Q: A tyrosine on a helix of the target, the Rho-binding antiterminator from Gammaproteobacteria, meets the backbone of a 64-residue minibinder. What surrounds it in these two chains?

Target: MSNILRCDLHDYLEIACLYQYQTTLVLSSGEQYSGVPKTTITKNRDGVKYEVLVVDCEGGQVKEIELLRLKSMHVETPHAKFTDVSFI

Starting binder: EPARAELLRRRGNRSIYLFQDNGREWFVVVEDGEYRYSRFEDGKLRPYSRPPSSDFYRLIREAR

Backbone model:
Amino acid sequence: MSNILRCDLHDYLEIACLYQYQTTLVLSSGEQYSGVPKTTITKNRDGVKYEVLVVDCEGGQVKEIELLRLKSMHVETPHAKFTDVSFI
Amino acid sequence: EPARAELLRRRGNRSIYLFQDNGREWFVVVEDGEYRYSRFEDGKLRPYSRPPSSDFYRLIREAR
């Protein structure tokens, strides 16, 4: 089982950040967050690198979501280059 | 219209360009000297194994 997100799936996240898309993100746990992805950050925990998506959520909250926890992304922004992505 | 490249983002050894040629739009990732070329088709990224045009590398270099 890979510990990293596929390159093409990562590209969708980067594009969403670049164009500041309004999105609904669903995690593998079933948790949902609505907001604008801002960037990705690589973090280190006990020598293991992992990546998070920084999201400006509704209500002004900023969330950091591990990329490998993402299940899907739906783009709400009209005329976006894509609308739905499955990460699993 | 003439082909053009635009640097969208640079972070470390990874750069992202938008490349436009003949009304077509390409998403290009350059990381550690390796190139990935993708184009949006019907809302999905479609990968390509070759650069979009003969002027591609020059235009990307000029856009850095």
């Amino acid at each position: 089982m890979s510990n990293i997100l596929r390159c093409d799936l990562h590209d969708y996240l980067e594009i969403a950040c670049l164009y500041q898309y309004q999105t609904t993100l669903v995690l593998s746990s079933g948790e949902q967050y609505s907001g604008v992805p801002k960037t990705t950050i690589t973090k280190n925990r006990d020598g293991v690198k992992y990546e998070v998506l920084v999201v400006d959520c509704e209500g002004g909250q900023v969330k950091e979501i591990e990329l490998l926890r993402l299940k899907s992304m739906h783009v709400e922004t009209p005329h976006a280059k894509f609308t739905d992505v499955s990460f699993i | 219209e003439p082909a053009r490249a635009e640097l969208l983002r640079r972070r470390g050894n990874r750069s992202i360009y938008l490349f436009q040629d003949n009304g077509r739009e390409w998403f290009v990732v350059v990381e550690d000297g390796e190139y990935r070329y993708s184009r949006f088709e019907d809302g999905k990224l479609r990968p390509y194994s070759r650069p979009p045009s003969s002027d591609f590398y020059r235009l990307i270099r000029e856009a850095r």

A: That is the target's Tyr12, and its helix also carries acidic Asp11 and Glu14 and nonpolar Ile15 and Leu18. The site extends to Thr39 and Thr40 on a strand, and Lys81 and Phe82 in a loop. The binder faces it with side chains from its strands. All structures and binding changes here are computed, with no measurement to confirm them. Each variant is compared with the parent, the best binder so far.

Q: How would binding shift if the binder took on p.Leu8Ile, p.Arg11Lys and p.Glu25Lys?

A: It is predicted to weaken greatly, with no reliable pose. In the parent, Leu8 rests on the target's Leu18, Arg11 hydrogen-bonds to its Thr39 and Thr40, and Glu25 forms a salt bridge with its Lys81. A lysine at 25 could turn that attraction into repulsion, though the substitutions cannot be judged separately here.

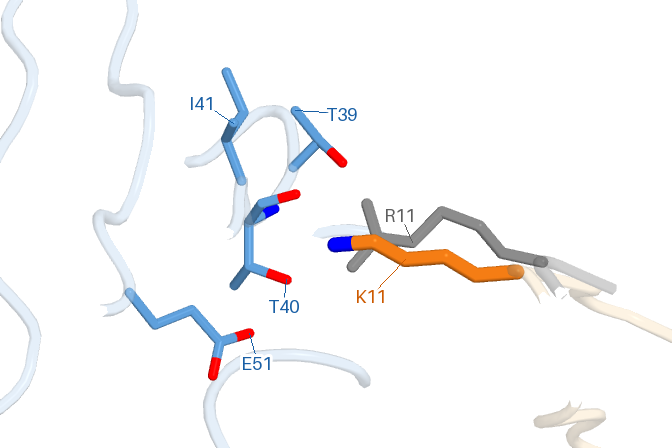
The p.Arg11Lys site, with the variant laid onto the parent's pose, shows the old side chain in gray, the new in orange and target Thr39, Thr40, Ile41 and Glu51 in blue. The close-ups each come from a single predicted structure, whose polar contacts are dashed; the text goes by what most predictions agree on, which may be fewer bonds.

Q: Does the p.Tyr17Phe variant outperform the parent at binding?

A: Yes, it is predicted to, and it becomes the parent. Neither ring has a steady target contact from this position on the second strand, so removing the hydroxyl presumably acts indirectly. Elsewhere, the binder's Leu45 gains packing on the target's Asp11, while its Phe40 loses the target's Phe82.

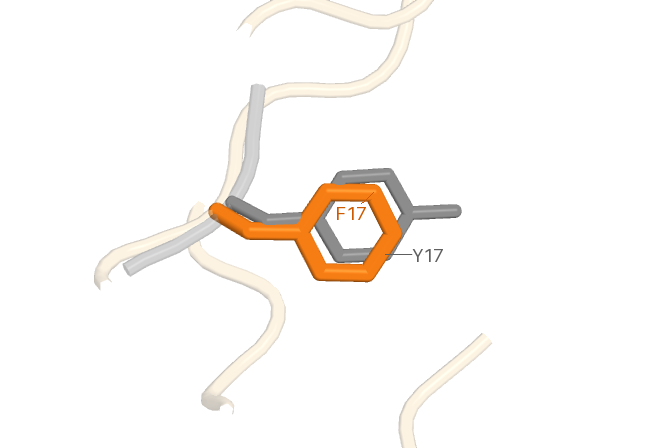
The p.Tyr17Phe site has no target residue close enough to draw.

Q: Explain briefly how p.Glu1Asn changes binding.

A: It erodes predicted binding. The binder's first residue loses a negative charge, but neither side chain steadily touches the target, so contacts do not explain the result.

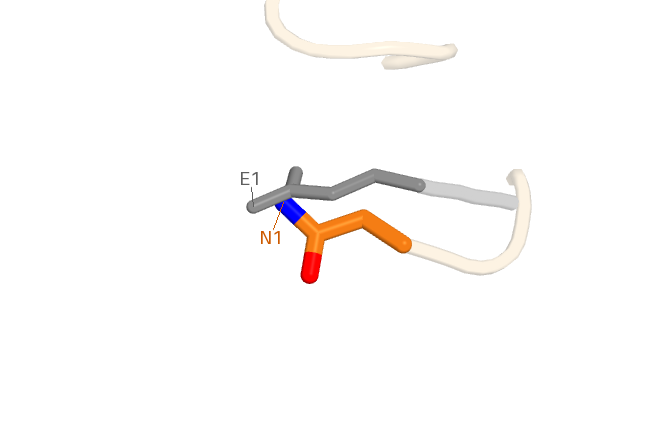
At p.Glu1Asn, no target residue is near enough to show.

Q: Does p.Phe27Asp push affinity up or down?

A: Far down in the prediction, which finds no dependable pose. The binder's Phe27, on its third strand, packs against the target's Asp11 and Ile15. Aspartate removes that broad nonpolar surface and brings a negative charge toward an acidic helix, and both probably hurt.

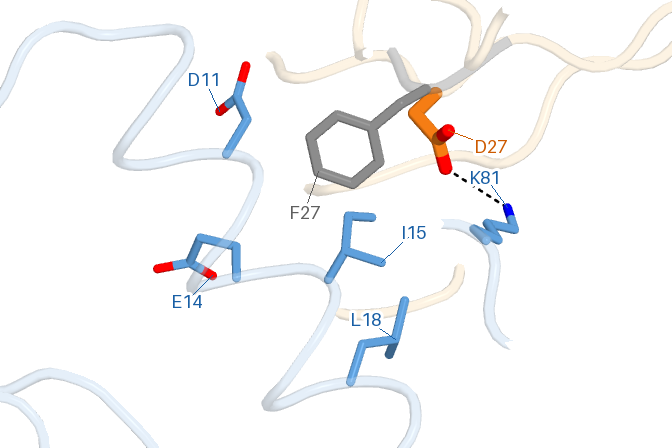
The p.Phe27Asp site is shown with target Asp11, Glu14, Ile15, Leu18 and Lys81.

Q: How would binding shift with p.Ile16Thr?

A: It would probably weaken a great deal. The binder's Ile16, on the second strand, lies against the target's Glu14 and Leu18. Threonine keeps Glu14 and hydrogen-bonds to it, and the binder's Phe27 also gains contact there, but residue 16 no longer reaches Leu18. The new bond seems a poor trade for covering a nonpolar side chain.

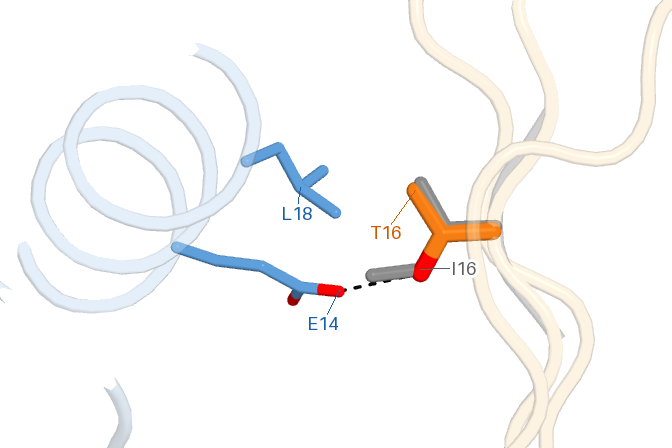
The p.Ile16Thr site appears beside target Glu14 and Leu18.

Q: Does the p.Phe27Leu variant bind better than the parent?

A: No, it is predicted to underperform. Leucine still packs on the target's Asp11 and Ile15, so no partner is lost. It may simply fill the space less well than a flat aromatic ring, while staying nonpolar could explain why it costs less than aspartate.

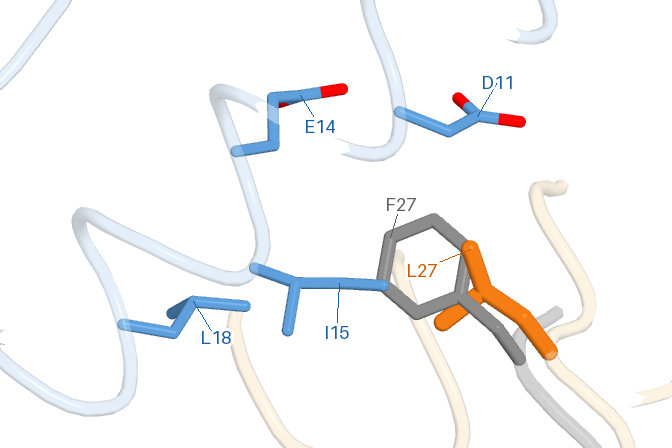
The p.Phe27Leu site is drawn with target Asp11, Glu14, Ile15 and Leu18.

Q: What do p.Arg36Val, p.Gly43Pro and p.Ser49Arg together do to binding?

A: They erode it severely in the model, leaving the pose uncertain. Valine cannot make the salt bridge that the binder's Arg36 forms with the target's Asp11. Proline restricts a loop where Gly43 grazes the target's Lys81 and Phe82, and Ser49 has no steady contact to lose. The missing charge and the stiffer loop are both plausible causes.

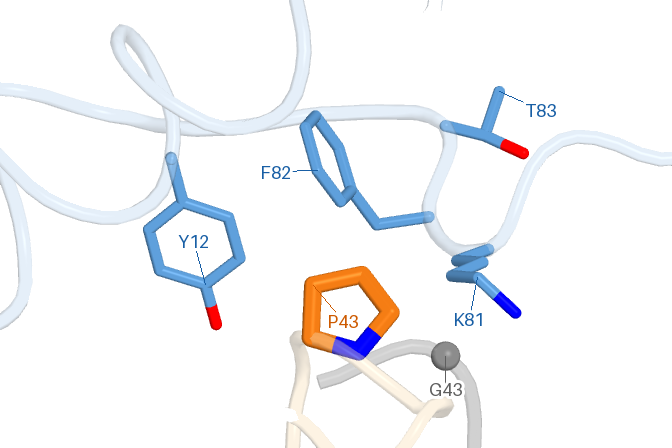
With the variant laid onto the parent's pose, p.Gly43Pro is shown near target Tyr12, Lys81, Phe82 and Thr83.

Q: Does p.Gln20Arg move affinity up or down?

A: Neither, going by the prediction, so the parent stays. On the binder's second strand, neither glutamine nor arginine holds a target contact, and the added charge has no evident partner.

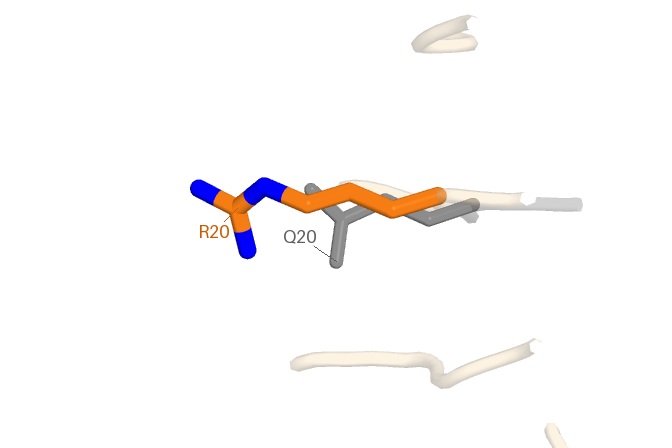
The p.Gln20Arg site has no target residue within drawing range.

Q: How would binding respond to p.Arg11Leu, p.Gly43Ile and p.Leu45Met?

A: It would likely weaken sharply, and no trustworthy pose emerges. Leucine cannot replace the side-chain hydrogen bonds from the binder's Arg11 to the target's Thr39 and Thr40. The binder's Leu45 packs on the target's Asp11, Tyr12 and Ile15 and makes a backbone hydrogen bond to Tyr12. Flexible methionine might fit there less snugly, and branched isoleucine might strain the loop at 43, but neither effect is isolated.

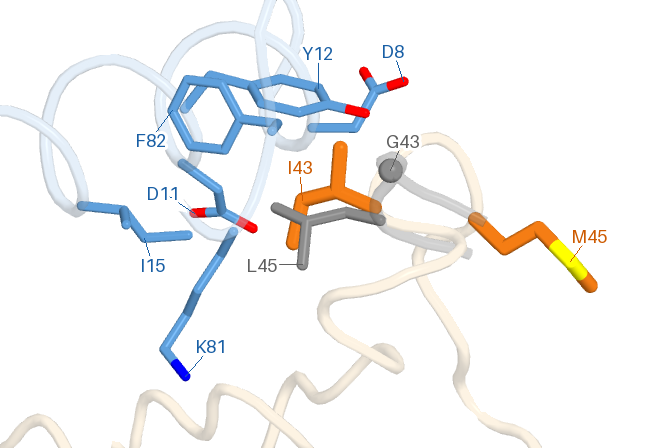
The p.Leu45Met and p.Gly43Ile sites, with the variant laid onto the parent's pose, appear near target Asp8, Asp11, Tyr12, Ile15, Lys81 and Phe82.

Q: Does a variant with p.Arg11Tyr, p.Arg14Tyr and p.Leu45Trp outperform the parent?

A: No, its predicted binding is far worse, without a credible pose. It gives up the binder's Arg11 and its Arg14, which forms salt bridges with the target's Asp11 and Glu14. Tryptophan also asks for much more room than leucine beside the target's Tyr12. Lost charge, crowding or both could be responsible.

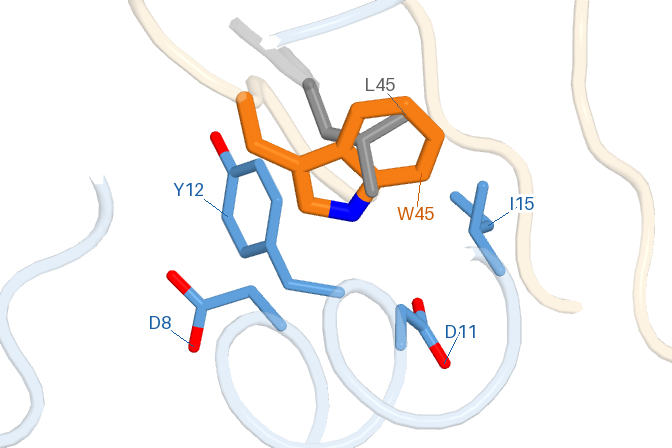
With the variant laid onto the parent's pose, p.Leu45Trp is shown near target Asp8, Asp11, Tyr12 and Ile15.

Q: How do p.Arg39Leu, p.Gly43Leu and p.Tyr48Leu change binding?

A: They boost predicted binding, and all three carry forward in the new parent. Where glycine only brushes the target's loop, the binder's Leu43 packs on Phe82, a natural match of nonpolar side chains. The binder's Phe27 also extends its contact to the target's Leu18. Positions 39 and 48 have no steady target contact before or after. Leu43 offers the most visible explanation, but the gain belongs to the set.

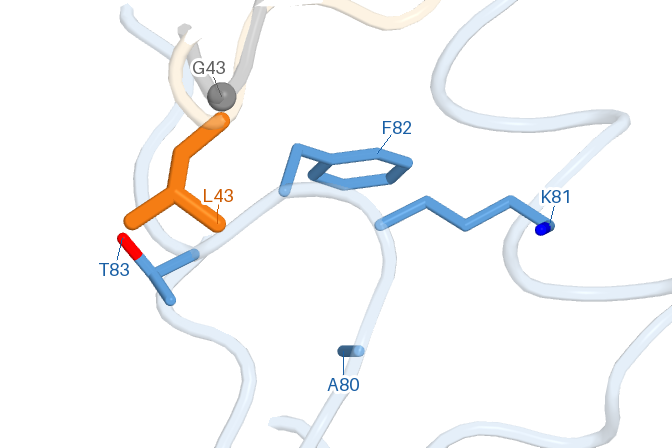
The p.Gly43Leu site is shown with target Ala80, Lys81, Phe82 and Thr83.

Q: Which way do p.Leu43Tyr, p.Lys44Arg and p.Leu45Asn push affinity?

A: Steeply down in the model, and the binder adopts a different pose. Its Tyr43 lies against the target's Tyr12, Asp84, Val85 and Ser86 instead of Phe82. Arg44 lacks even lysine's faint touch on the target's Tyr12 and Lys81, and Asn45 keeps neither leucine's packing nor its backbone hydrogen bond. A polar residue at 45 may release the strand from the helix, though the other substitutions could contribute.

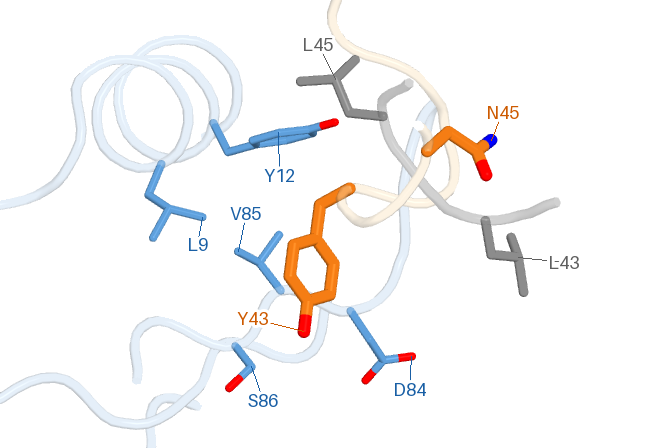
With the parent laid onto the new pose, p.Leu43Tyr and p.Leu45Asn appear near target Leu9, Tyr12, Asp84, Val85 and Ser86.

Q: How would binding shift if the binder took on p.Arg9Gln?

A: It would probably not shift, and Arg9 is kept. Glutamine, on the first strand, loses the salt bridge to the target's Glu14 but still packs on its Leu18. That bridge appears dispensable, perhaps because the binder's Arg14 also pairs with Glu14.

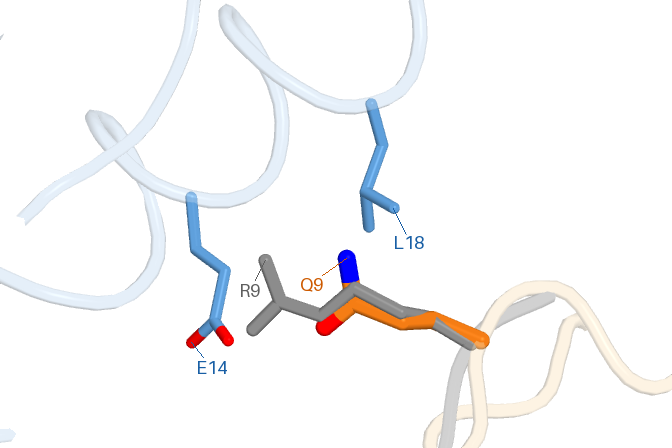
The p.Arg9Gln site is drawn with target Glu14 and Leu18.

Q: Does the variant with p.Glu1Asn, p.Phe27Leu and p.Val30Leu beat the parent?

A: No, it is expected to bind less well. The binder's Leu27 keeps the target's Asp11 and Ile15 but misses Leu18, which phenylalanine reaches in this parent. Positions 1 and 30 make no steady contact either way. The result agrees with the separate predicted costs of p.Glu1Asn and p.Phe27Leu, and says little about residue 30.

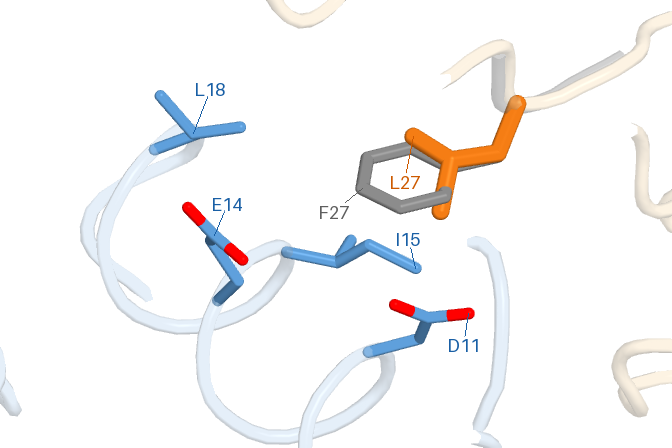
This variant's p.Phe27Leu is shown with target Asp11, Glu14, Ile15 and Leu18.

Q: Explain briefly what p.Asn13Gly, p.Phe27Leu and p.Asp55Ser do to binding.

A: They erode it in the prediction. The binder's loop residue 13 and helix residue 55 have no lasting target contact in either form, while Leu27 again falls short of the target's Leu18. Losing the ring may be enough to account for the decline.

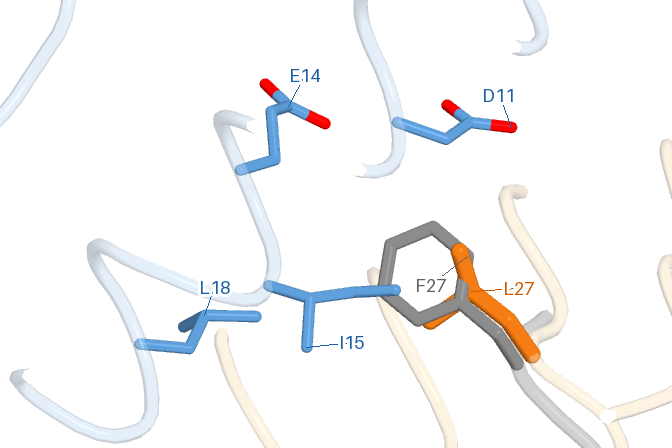
Target Asp11, Glu14, Ile15 and Leu18 are drawn around p.Phe27Leu.

Q: Is affinity pushed up or down by p.Ile16Thr, p.Phe27Leu and p.Asp32Asn?

A: Down, as computed. The binder's Thr16 hydrogen-bonds to the target's Glu14, but both it and Leu27 lose the target's Leu18. Loop residue 32 stays out of steady contact. The drop is smaller than for p.Ile16Thr alone in the earlier parent, so these costs do not simply add, and the contacts do not say why.

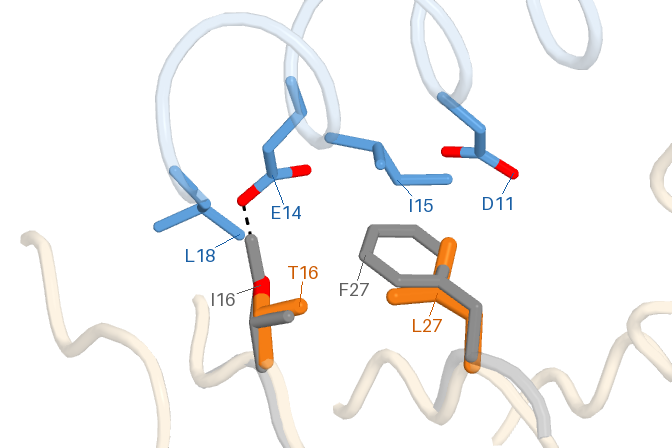
The p.Phe27Leu and p.Ile16Thr sites appear with target Asp11, Glu14, Ile15 and Leu18.

Q: How would binding change with p.Arg14Asp, p.Leu18Phe and p.Ser38Val?

A: It would likely weaken greatly. The binder's Asp14 loses arginine's salt bridges to the target's Asp11 and Glu14, and the binder's Phe27 comes off Asp11. The binder's residue 18 still only grazes the target's Tyr19, now along with Lys81, and residue 38 still just brushes Asp11. Reversing the charge beside those acids is the likeliest cause, although it is not tested alone.

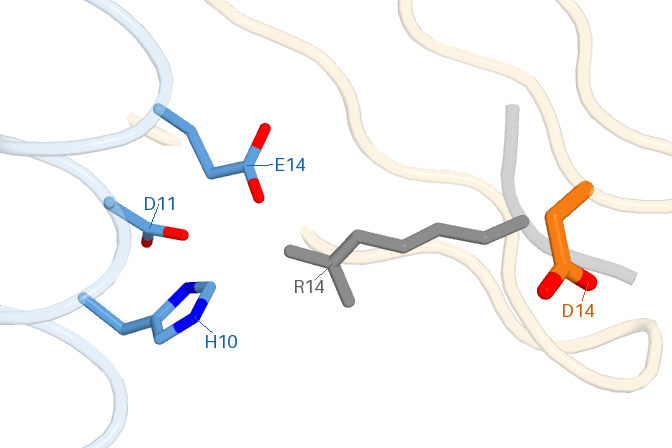
The p.Arg14Asp site is shown with target His10, Asp11 and Glu14.

Q: Does the variant with p.Phe27Leu, p.Leu43Pro and p.Leu48Tyr outperform the parent?

A: No, it falls far behind in predicted binding, and the pose shifts. The binder's Leu27 now meets the target's Tyr12 and Ile15, Pro43 trades Phe82 for Tyr12 and Val85, and residue 48 stays out of contact. The binder's Ser38 and the backbone of its Leu39 gain hydrogen bonds to Tyr12, and its Phe40 regains Phe82. However, its Ile16 loses the target's Leu18, and its Leu45 loses both Asp11 and the backbone bond to Tyr12. Proline may reshape the loop, deepening the cost expected from p.Phe27Leu.

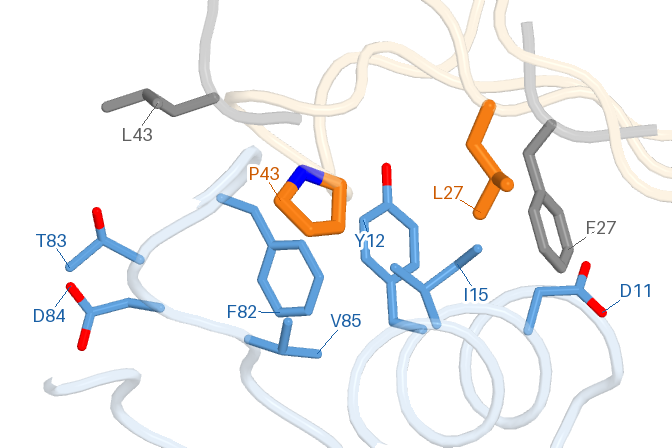
The p.Phe27Leu and p.Leu43Pro sites are drawn with target Asp11, Tyr12, Ile15, Phe82, Thr83, Asp84 and Val85.

Q: How does p.Arg11Lys alone change binding?

A: It leaves predicted binding about as it is, so arginine stays. Lysine keeps the charge but loses the hydrogen bond to the target's Thr39, which thus seems to matter little. This points toward p.Leu8Ile or p.Glu25Lys as the trouble in the first variant, although the parent differs.

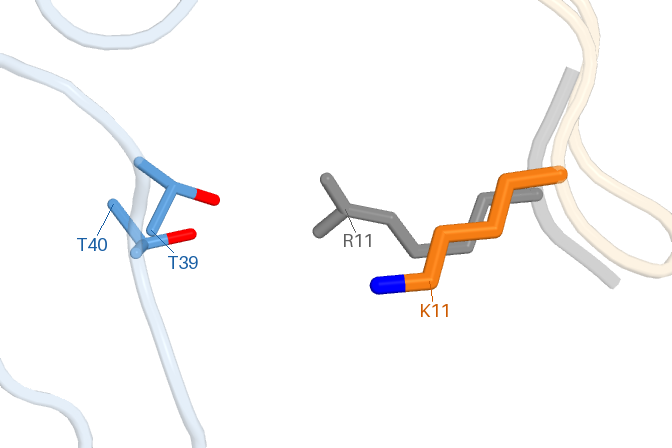
The p.Arg11Lys site is shown with target Thr39 and Thr40.

Q: Which design comes out best overall?

A: The one carrying p.Tyr17Phe, p.Arg39Leu, p.Gly43Leu and p.Tyr48Leu. It is predicted to bind far better than the start, with a confidently modelled interface.

Final binder: EPARAELLRRRGNRSIFLFQDNGREWFVVVEDGEYRYSLFEDLKLRPLSRPPSSDFYRLIREAR

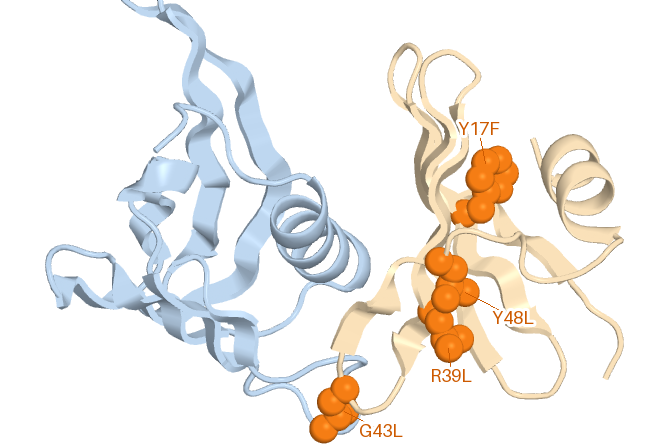
The whole final complex shows the target in pale blue, the binder in pale orange and the side chains that differ from the start as orange spheres.

Q: What does this target want from a binder?

A: The predictions favor nonpolar cover for the target's Ile15 and Leu18, with the clearest evidence for an aromatic ring at binder position 27 and isoleucine at 16. They also favor keeping the binder's Leu45 against the target's Tyr12, Arg14 and Arg36 by its acids, and Glu25 by its Lys81, although these are only ever changed alongside other residues. The binder's Leu8 and Phe40 complete the packing, and Leu43 on the target's Phe82 is part of a favorable set. Glutamine at binder position 9 and lysine at 11 are each tolerated, while phenylalanine at 17 and glutamate at 1 are preferred for reasons the contacts leave unclear.

The predictions argue against acidic residues facing the target's Asp11 and Glu14, smaller or polar side chains at binder positions 16 and 27, and, less certainly, proline at 43. New hydrogen bonds do not appear to repay lost packing on this helix.